# Fitting a nanobody to ribosomal protein bS20

How does a binder grip a helical surface where leucine, valine and alanine lie among lysines and aspartates? It has to cover the nonpolar patches while leaving each charge with water or a suitable partner. That is the problem posed by small ribosomal subunit protein bS20 from an unclassified Spirochaetota bacterium.

Target: MANIKSQIKRNRQNEKRREKNSQIKSSIRTASKKVIQAAESKENPDQLKDLLVRLIKTVDKAAAGRVIHKKTAARKKSRLAKRVNAALQSRS

Starting nanobody: DVQLVESGGGLVQPGGSLRLSCAASESIASILLLAWYRQGPGEQRELVAVIFLNGNATYADSVKGRFTISRDNAKNMVYLLMSNLRPEDTAVYYCNRLNIGPWGQGTQVTVSS

Predicted starting complex, target first:
Amino acid sequence: MANIKSQIKRNRQNEKRREKNSQIKSSIRTASKKVIQAAESKENPDQLKDLLVRLIKTVDKAAAGRVIHKKTAARKKSRLAKRVNAALQSRS
Amino acid sequence: DVQLVESGGGLVQPGGSLRLSCAASESIASILLLAWYRQGPGEQRELVAVIFLNGNATYADSVKGRFTISRDNAKNMVYLLMSNLRPEDTAVYYCNRLNIGPWGQGTQVTVSS
């Protein structure tokens, strides 16, 4: 059986990983909300496009680090891209 | 899955220009977003430019004003015109549907005196 010191080390590493992953997932939610809010408010098209690029970078980084699955990343990017495209079309 | 094939890379001096091409295996006329990415040695792949179906584009800060992405839906082509190239632009460049589909082999761009 593992000794107490080894168990404490594993528990600390697990907590650190969960905290990092949670922070990354929270940043994805924040970036997603910014895109949705900008699309709904009919804000400047350049700002909306920049927000989408920032979301894409955040999601891609999270998928590369295996914080989220590739399929989850692809689905989120596709849905938000459709939302942004629709918002840009209604403004022109 | 749409296959995307990159070409047009090469060796160029600092300050030079290159035009990269990306040929699609299927029509891109209904594809909302297409992008160029790049990956330097030992680095993660990073987004460079995105082009929307209607021709609007946006860029990473590091390439704004120097790179231009464009698409020709009739020819099923995406392009990246790179100007005023710098050594830090050295990378393998990839075309992709926002990291949704498979990646091609990429095209090497080397900026060196």
């Amino acid at each position: 059986m593992a000794n107490i010191k080894s168990q404490i080390k594993r528990n600390r590493q697990n907590e650190k990983r969960r905290e990092k992953n949670s922070q990354i997932k929270s940043s994805i939610r924040t970036a997603s909300k910014k895109v949705i809010q900008a699309a709904e408010s009919k804000e400047n098209p350049d700002q909306l496009k920049d927000l989408l690029v920032r979301l894409i970078k955040t999601v891609d980084k999270a998928a590369a680090g295996r914080v989220i699955h590739k399929k989850t990343a692809a689905r989120k990017k596709s849905r938000l891209a459709k939302r942004v495209n629709a918002a840009l079309q209604s403004r022109s | 899955d749409v296959q995307l094939v990159e070409s047009g890379g090469g060796l160029v001096q600092p300050g030079g220009s290159l035009r990269l091409s990306c040929a699609a295996s299927e029509s891109i006329a209904s594809i909302l977003l297409l992008a160029w990415y790049r990956q330097g040695p030992g680095e993660q792949r990073e987004l460079v430019a995105v082009i929307f179906l209607n021709g609007n584009a946006t860029y990473a800060d590091s390439v704004k004003g120097r790179f231009t992405i464009s698409r020709d839906n009739a020819k099923n082509m995406v392009y990246l015109l790179m100007s005023n190239l710098r050594p830090e632009d050295t990378a393998v460049y990839y075309c992709n549907r926002l990291n949704i589909g498979p990646w091609g082999q990429g095209t090497q761009v080397t900026v060196s005196s």

All structures and binding outcomes here are computed predictions, not measurements.

Numbering is sequential along each chain, without an antibody scheme, and residues belong to the nanobody unless marked as the target's. Each round mutates the template, meaning the best design so far.

## Round 1

Problem: In the CDR3 loop, what does changing side-chain branching with L98I do?

Solution: The modelled interaction gets stronger, and I98 enters the template. Both isomers rest against target I56 and form a backbone hydrogen bond to target K77, so these contacts do not explain the gain.

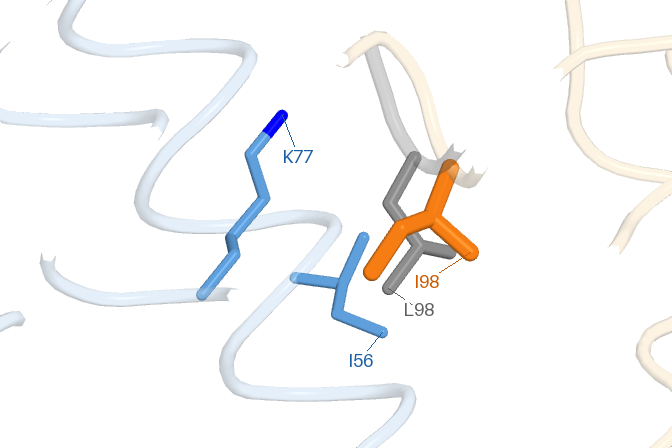
L98I beside target I56 and K77, with the old side chain gray, the new one orange and target residues blue. Each close-up shows one of several predicted models, with close polar atoms joined by dashes; only those that persist from model to model count as bonds in the text.

## Round 2

Problem: How does L32F+F52K+I98V+N99Y, spanning all three CDR loops, fare?

Solution: Predicted binding is far weaker, and the variant cannot be placed reliably. In the template, F52 lies against target K49, L52 and L88, while N99 hydrogen-bonds to target D60. Lysine may suit that leucine-rich patch poorly, but no mutation is isolated.

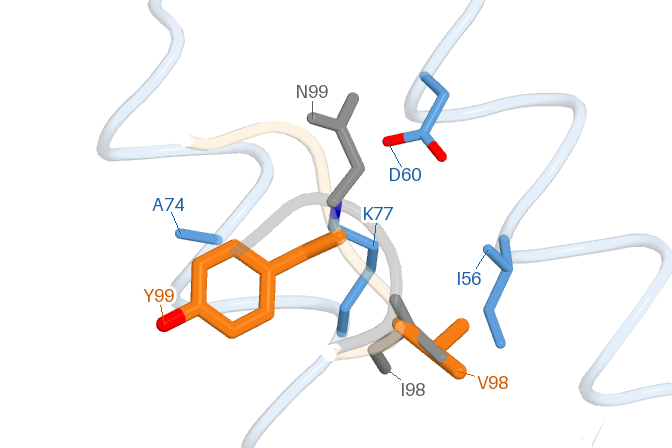
N99Y and I98V laid onto the template's pose, near target I56, D60, A74 and K77.

## Round 3

Problem: What follows from F52R+N56D+A57R+N99I?

Solution: The modelled interaction weakens greatly, leaving no dependable pose. The CDR2 mutations put charges at positions near target K49, and isoleucine cannot reproduce the side-chain hydrogen bond to target D60. Either could contribute.

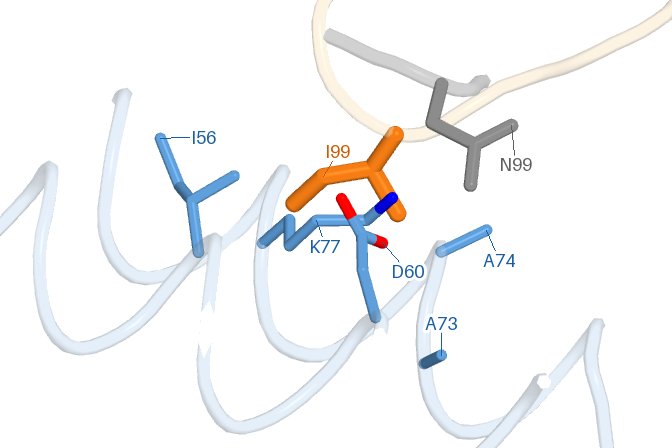
N99I overlaid on the template's pose, with target I56, D60, A73, A74 and K77.

## Round 4

Problem: What is the effect of L33N+F52P+L53Y+N99V?

Solution: Computed binding again becomes much weaker, with the placement uncertain. The template's L33 touches target L52 and A81, and F52 shares the contact with target L52. Asparagine and proline plausibly erode this nonpolar cover.

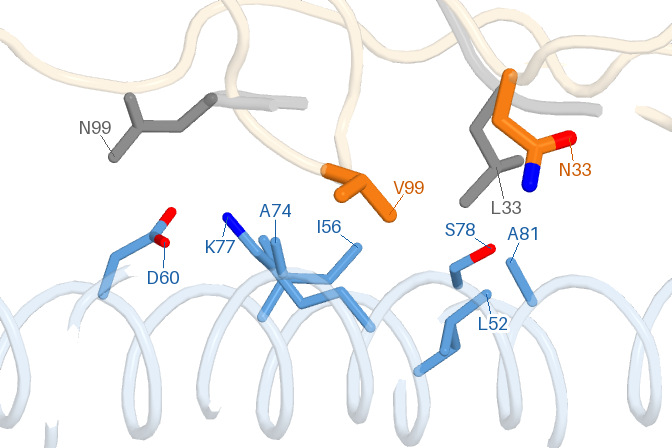
N99V and L33N on the template's pose, with target residues including L52, D60, K77 and A81.

## Round 5

Problem: With F52 left in place, what does L53P+A57L+N99L+I100V do?

Solution: The predicted interaction is far weaker, and no trustworthy pose emerges. Leucine lacks the amide that bonds to target D60, valine shortens the side chain against target A74 and K77, and proline may distort CDR2. Their effects cannot be separated.

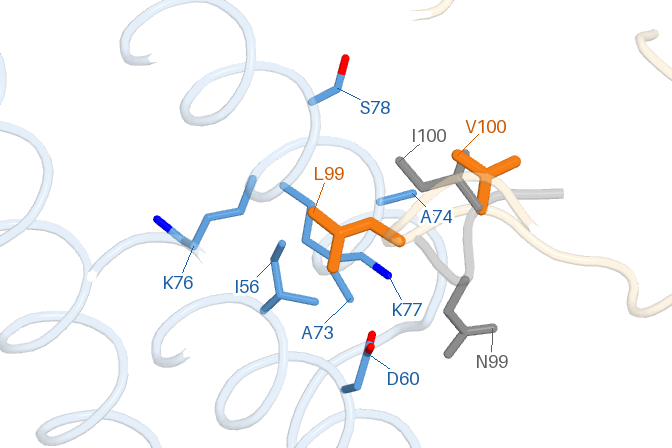
N99L and I100V superimposed on the template's pose, with target residues including D60, A74 and K77.

## Round 6

Problem: What happens when T58A trims a CDR2 side chain?

Solution: The modelled interaction gets much stronger, and A58 is carried forward. Threonine hydrogen-bonds to target D50, whereas alanine sits against target K49. In the framework, Y37 gains a hydrogen bond to target D60, and L47 meets target V53 and I56. A few contacts are lost elsewhere, but the smaller residue may let this face settle better.

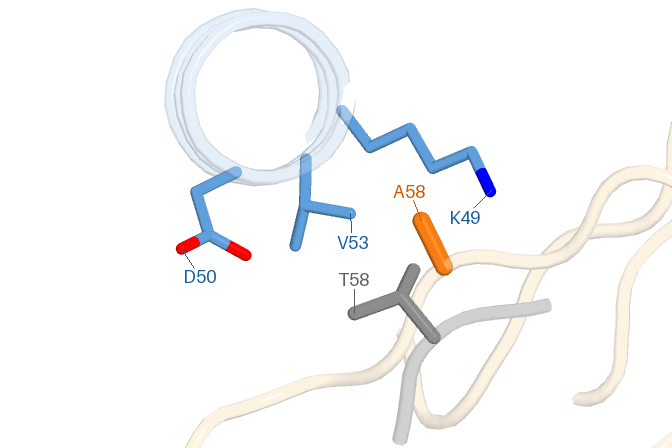
T58A with target K49, D50 and V53.

## Round 7

Problem: How does the template respond to a negative charge in CDR3, N99D?

Solution: Predicted strength is about the same, so N99 stays. Aspartate gives up the hydrogen bond to target D60 and only grazes target A74 and S78. A new salt bridge from framework E46 to target K57 may compensate.

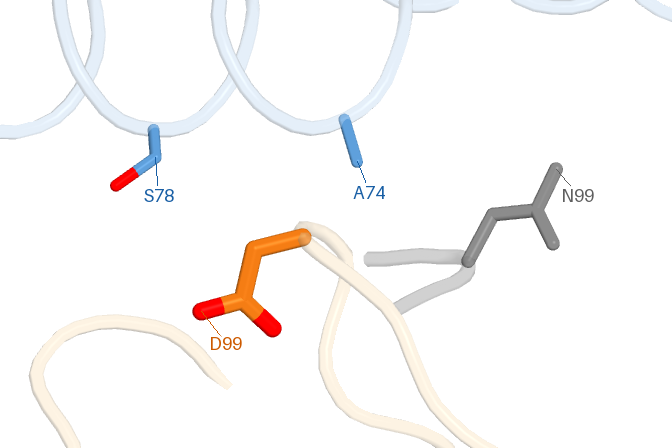
N99D near target A74 and S78, with the old binder laid onto the new pose.

## Round 8

Problem: What does N54S change in CDR2?

Solution: The modelled interaction holds steady, and the template is retained. Asparagine brushes target N85 and Q89, and serine only the former, suggesting that this position contributes little.

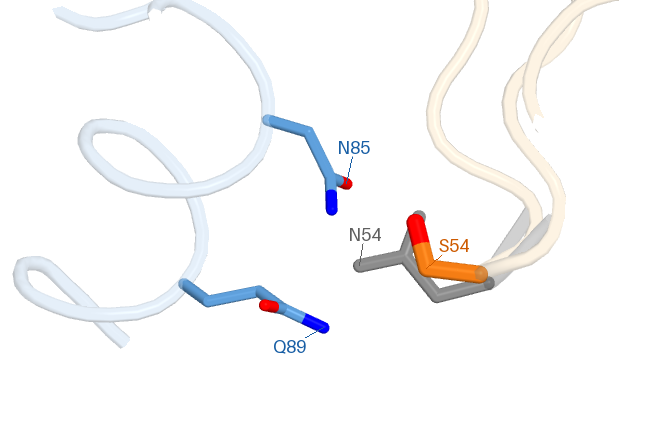
N54S beside target N85 and Q89.

## Round 9

Problem: What comes of placing an amide in CDR1 with L32Q?

Solution: Predicted binding gets weaker. Leucine lies across target A81, K82 and N85, while glutamine offers a hydrogen bond to target N85 instead. That bond apparently does not repay the lost packing.

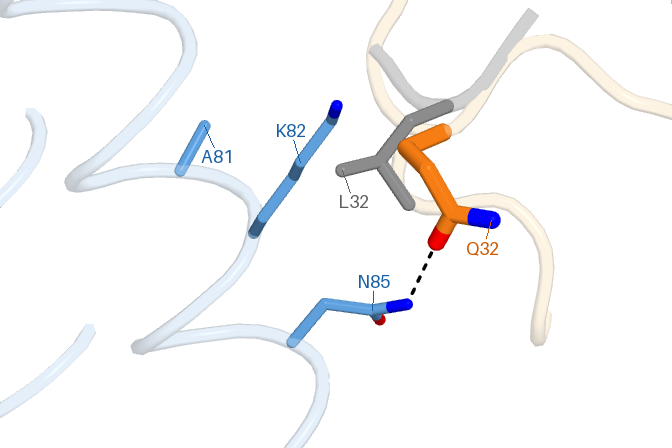
L32Q facing target A81, K82 and N85.

## Round 10

Problem: How does an aromatic ring at the same position, L32Y, compare?

Solution: It makes the modelled interaction far weaker. Tyrosine keeps leucine's partners and adds a backbone hydrogen bond to target N85, although N56 loses touch with target L88. The contacts do not account for so large a drop; the ring may be an awkward fit.

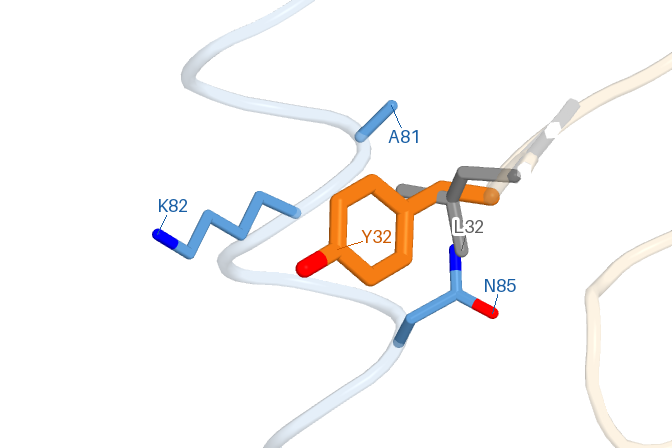
L32Y against target A81, K82 and N85.

## Round 11

Problem: Where does F52H+N56Y+Y59V+I98V lead?

Solution: The computed interaction is much weaker, without a reliable pose. The template's F52 covers target L52, V84, N85 and L88, and N56 hydrogen-bonds to target K49. A more polar histidine and a bulkier tyrosine could disturb this arrangement, though neither is tested alone.

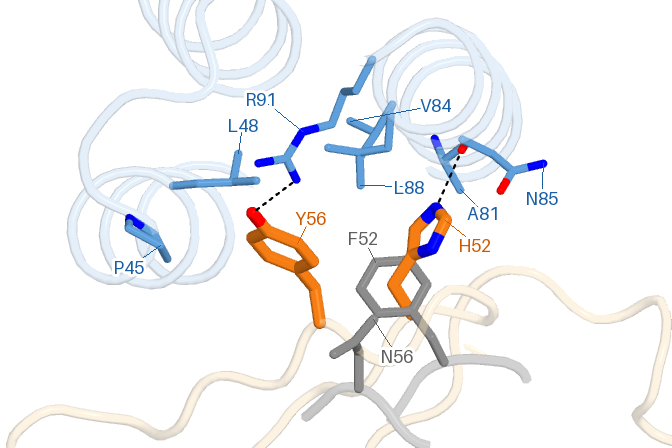
F52H and N56Y, with target residues including L48, V84, N85 and L88.

## Round 12

Problem: What results from L32R+V50I+F52R+N99V?

Solution: Modelled binding weakens sharply, and the new contacts are uncertain. Arginines replace both L32, which touches target K82, and F52, which covers target leucines. Charge repulsion and the cost of burying a charge are possible causes.

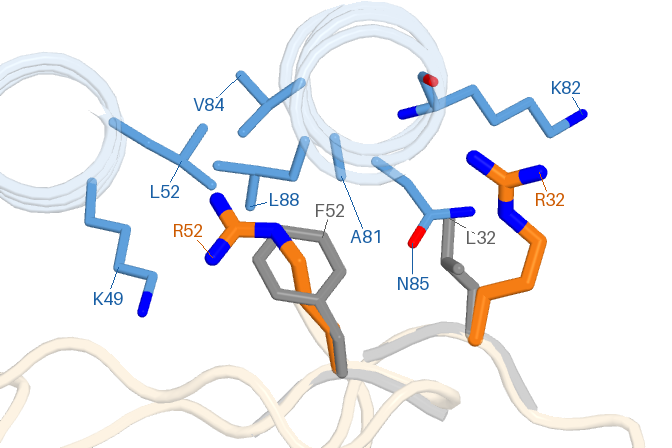
L32R and F52R laid onto the template's pose, with target residues including L52, K82, V84 and L88.

## Round 13

Problem: How does A57S+Y59L+I98W+N99D perform?

Solution: The predicted interaction gets weaker. Tryptophan keeps the backbone hydrogen bond to target K77 but shifts its packing to target S78 and A81. Positions 57 and 59 keep their contacts, while D99 sits near the like-charged target D60. Since N99D alone is neutral, any penalty from that repulsion probably depends on the accompanying mutations.

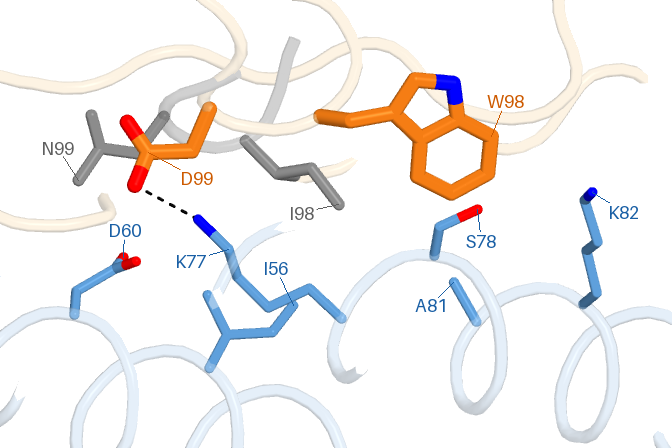
I98W and N99D, with target residues including D60, K77, S78 and A81.

## Round 14

Problem: What does a positive charge in CDR2, L53R, do?

Solution: Modelled strength is essentially unchanged, and the template stands. Neither side chain makes lasting contact with the target, so the charge can presumably remain in water.

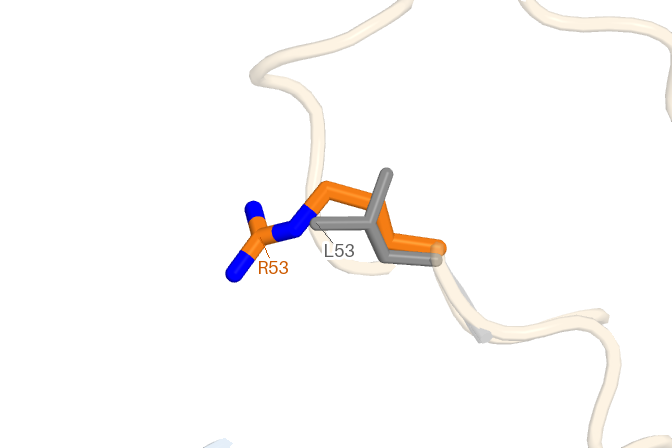
L53R, with no target residue near enough to draw.

## Round 15

Problem: What about a small, branched residue in CDR1, L32T?

Solution: A weaker predicted interaction results. Threonine still meets target K82 and N85 but no longer reaches target A81. Although L33 picks up that contact, leucine's nonpolar reach seems to matter.

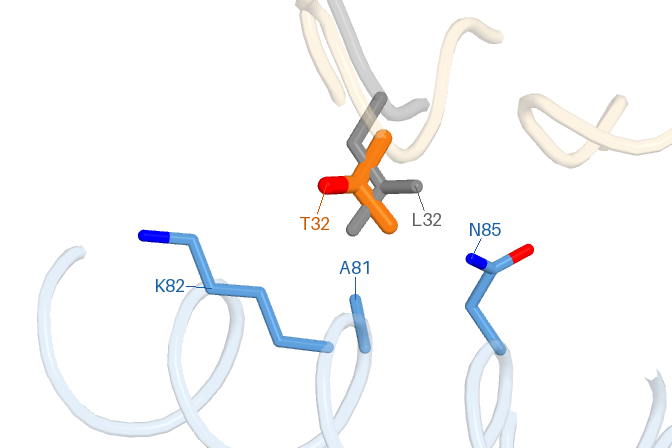
L32T alongside target A81, K82 and N85.

## Round 16

Problem: What does the combination L53R+N54S+N99D+I100G produce?

Solution: The modelled interaction gets stronger, and all four mutations join the template. R53, S54 and G100 make no persistent target contact, and the packing of I100 against target A74 disappears. Positions 37 and 99 lose their hydrogen bonds to target D60, while E46 gains a salt bridge to target K57. The first three mutations are individually neutral, but I100G is never tried alone, so the gain could come from glycine or from the combination.

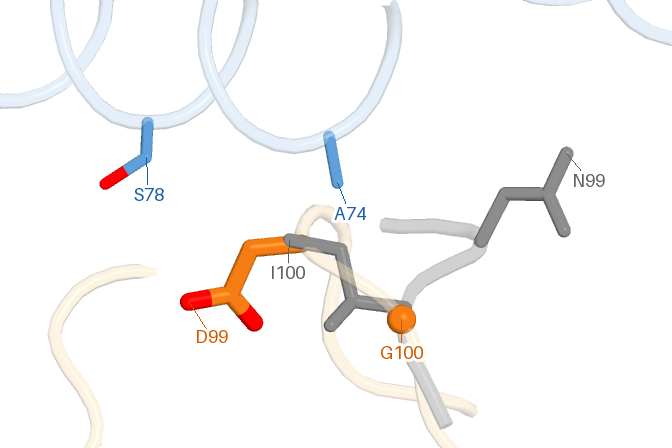
N99D and I100G near target A74 and S78, with the old binder overlaid on the new pose.

## What this target wants

The best design carries L53R+N54S+T58A+L98I+N99D+I100G. Its interface is confidently modelled, and its predicted interaction is far stronger than the starting nanobody's.

Final nanobody: DVQLVESGGGLVQPGGSLRLSCAASESIASILLLAWYRQGPGEQRELVAVIFRSGNAAYADSVKGRFTISRDNAKNMVYLLMSNLRPEDTAVYYCNRIDGGPWGQGTQVTVSS

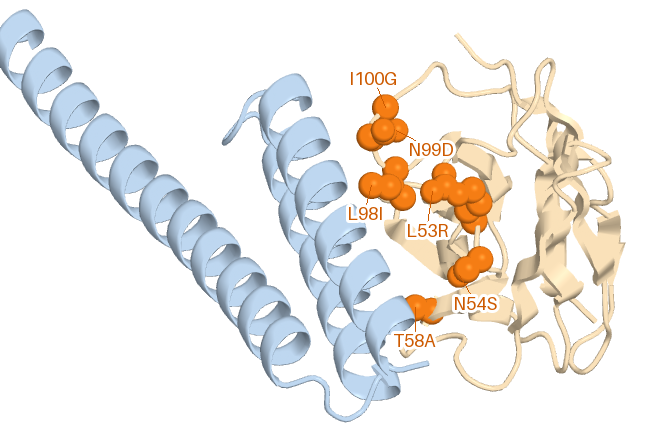
The final complex, with the target pale blue, the binder pale orange and side chains that differ from the start as orange spheres.

The predictions favor nonpolar cover for the helices: L32 on target A81, K82 and N85; L47 on target V53, I56 and K57; and F52 on target L52, V84, N85 and L88. N56 extends this cover to target K49 and L88. Single mutations support a small alanine at 58, against target K49, and isoleucine at 98, which touches target K77 and bonds to it through the backbone.

Framework charges complete the modelled interface, with E46, D61 and K64 pairing with target K57, R54 and D50, respectively. Positions 53 and 54 tolerate arginine and serine, and a hydrogen bond to target D60 appears dispensable.

The predictions disfavor polar or bulky replacements for L32. They also suggest keeping F52 and avoiding hydrophobic residues at 99, although that evidence comes only from combined mutations. On this surface, they tend to favor a side chain that fits over one that simply adds a hydrogen bond.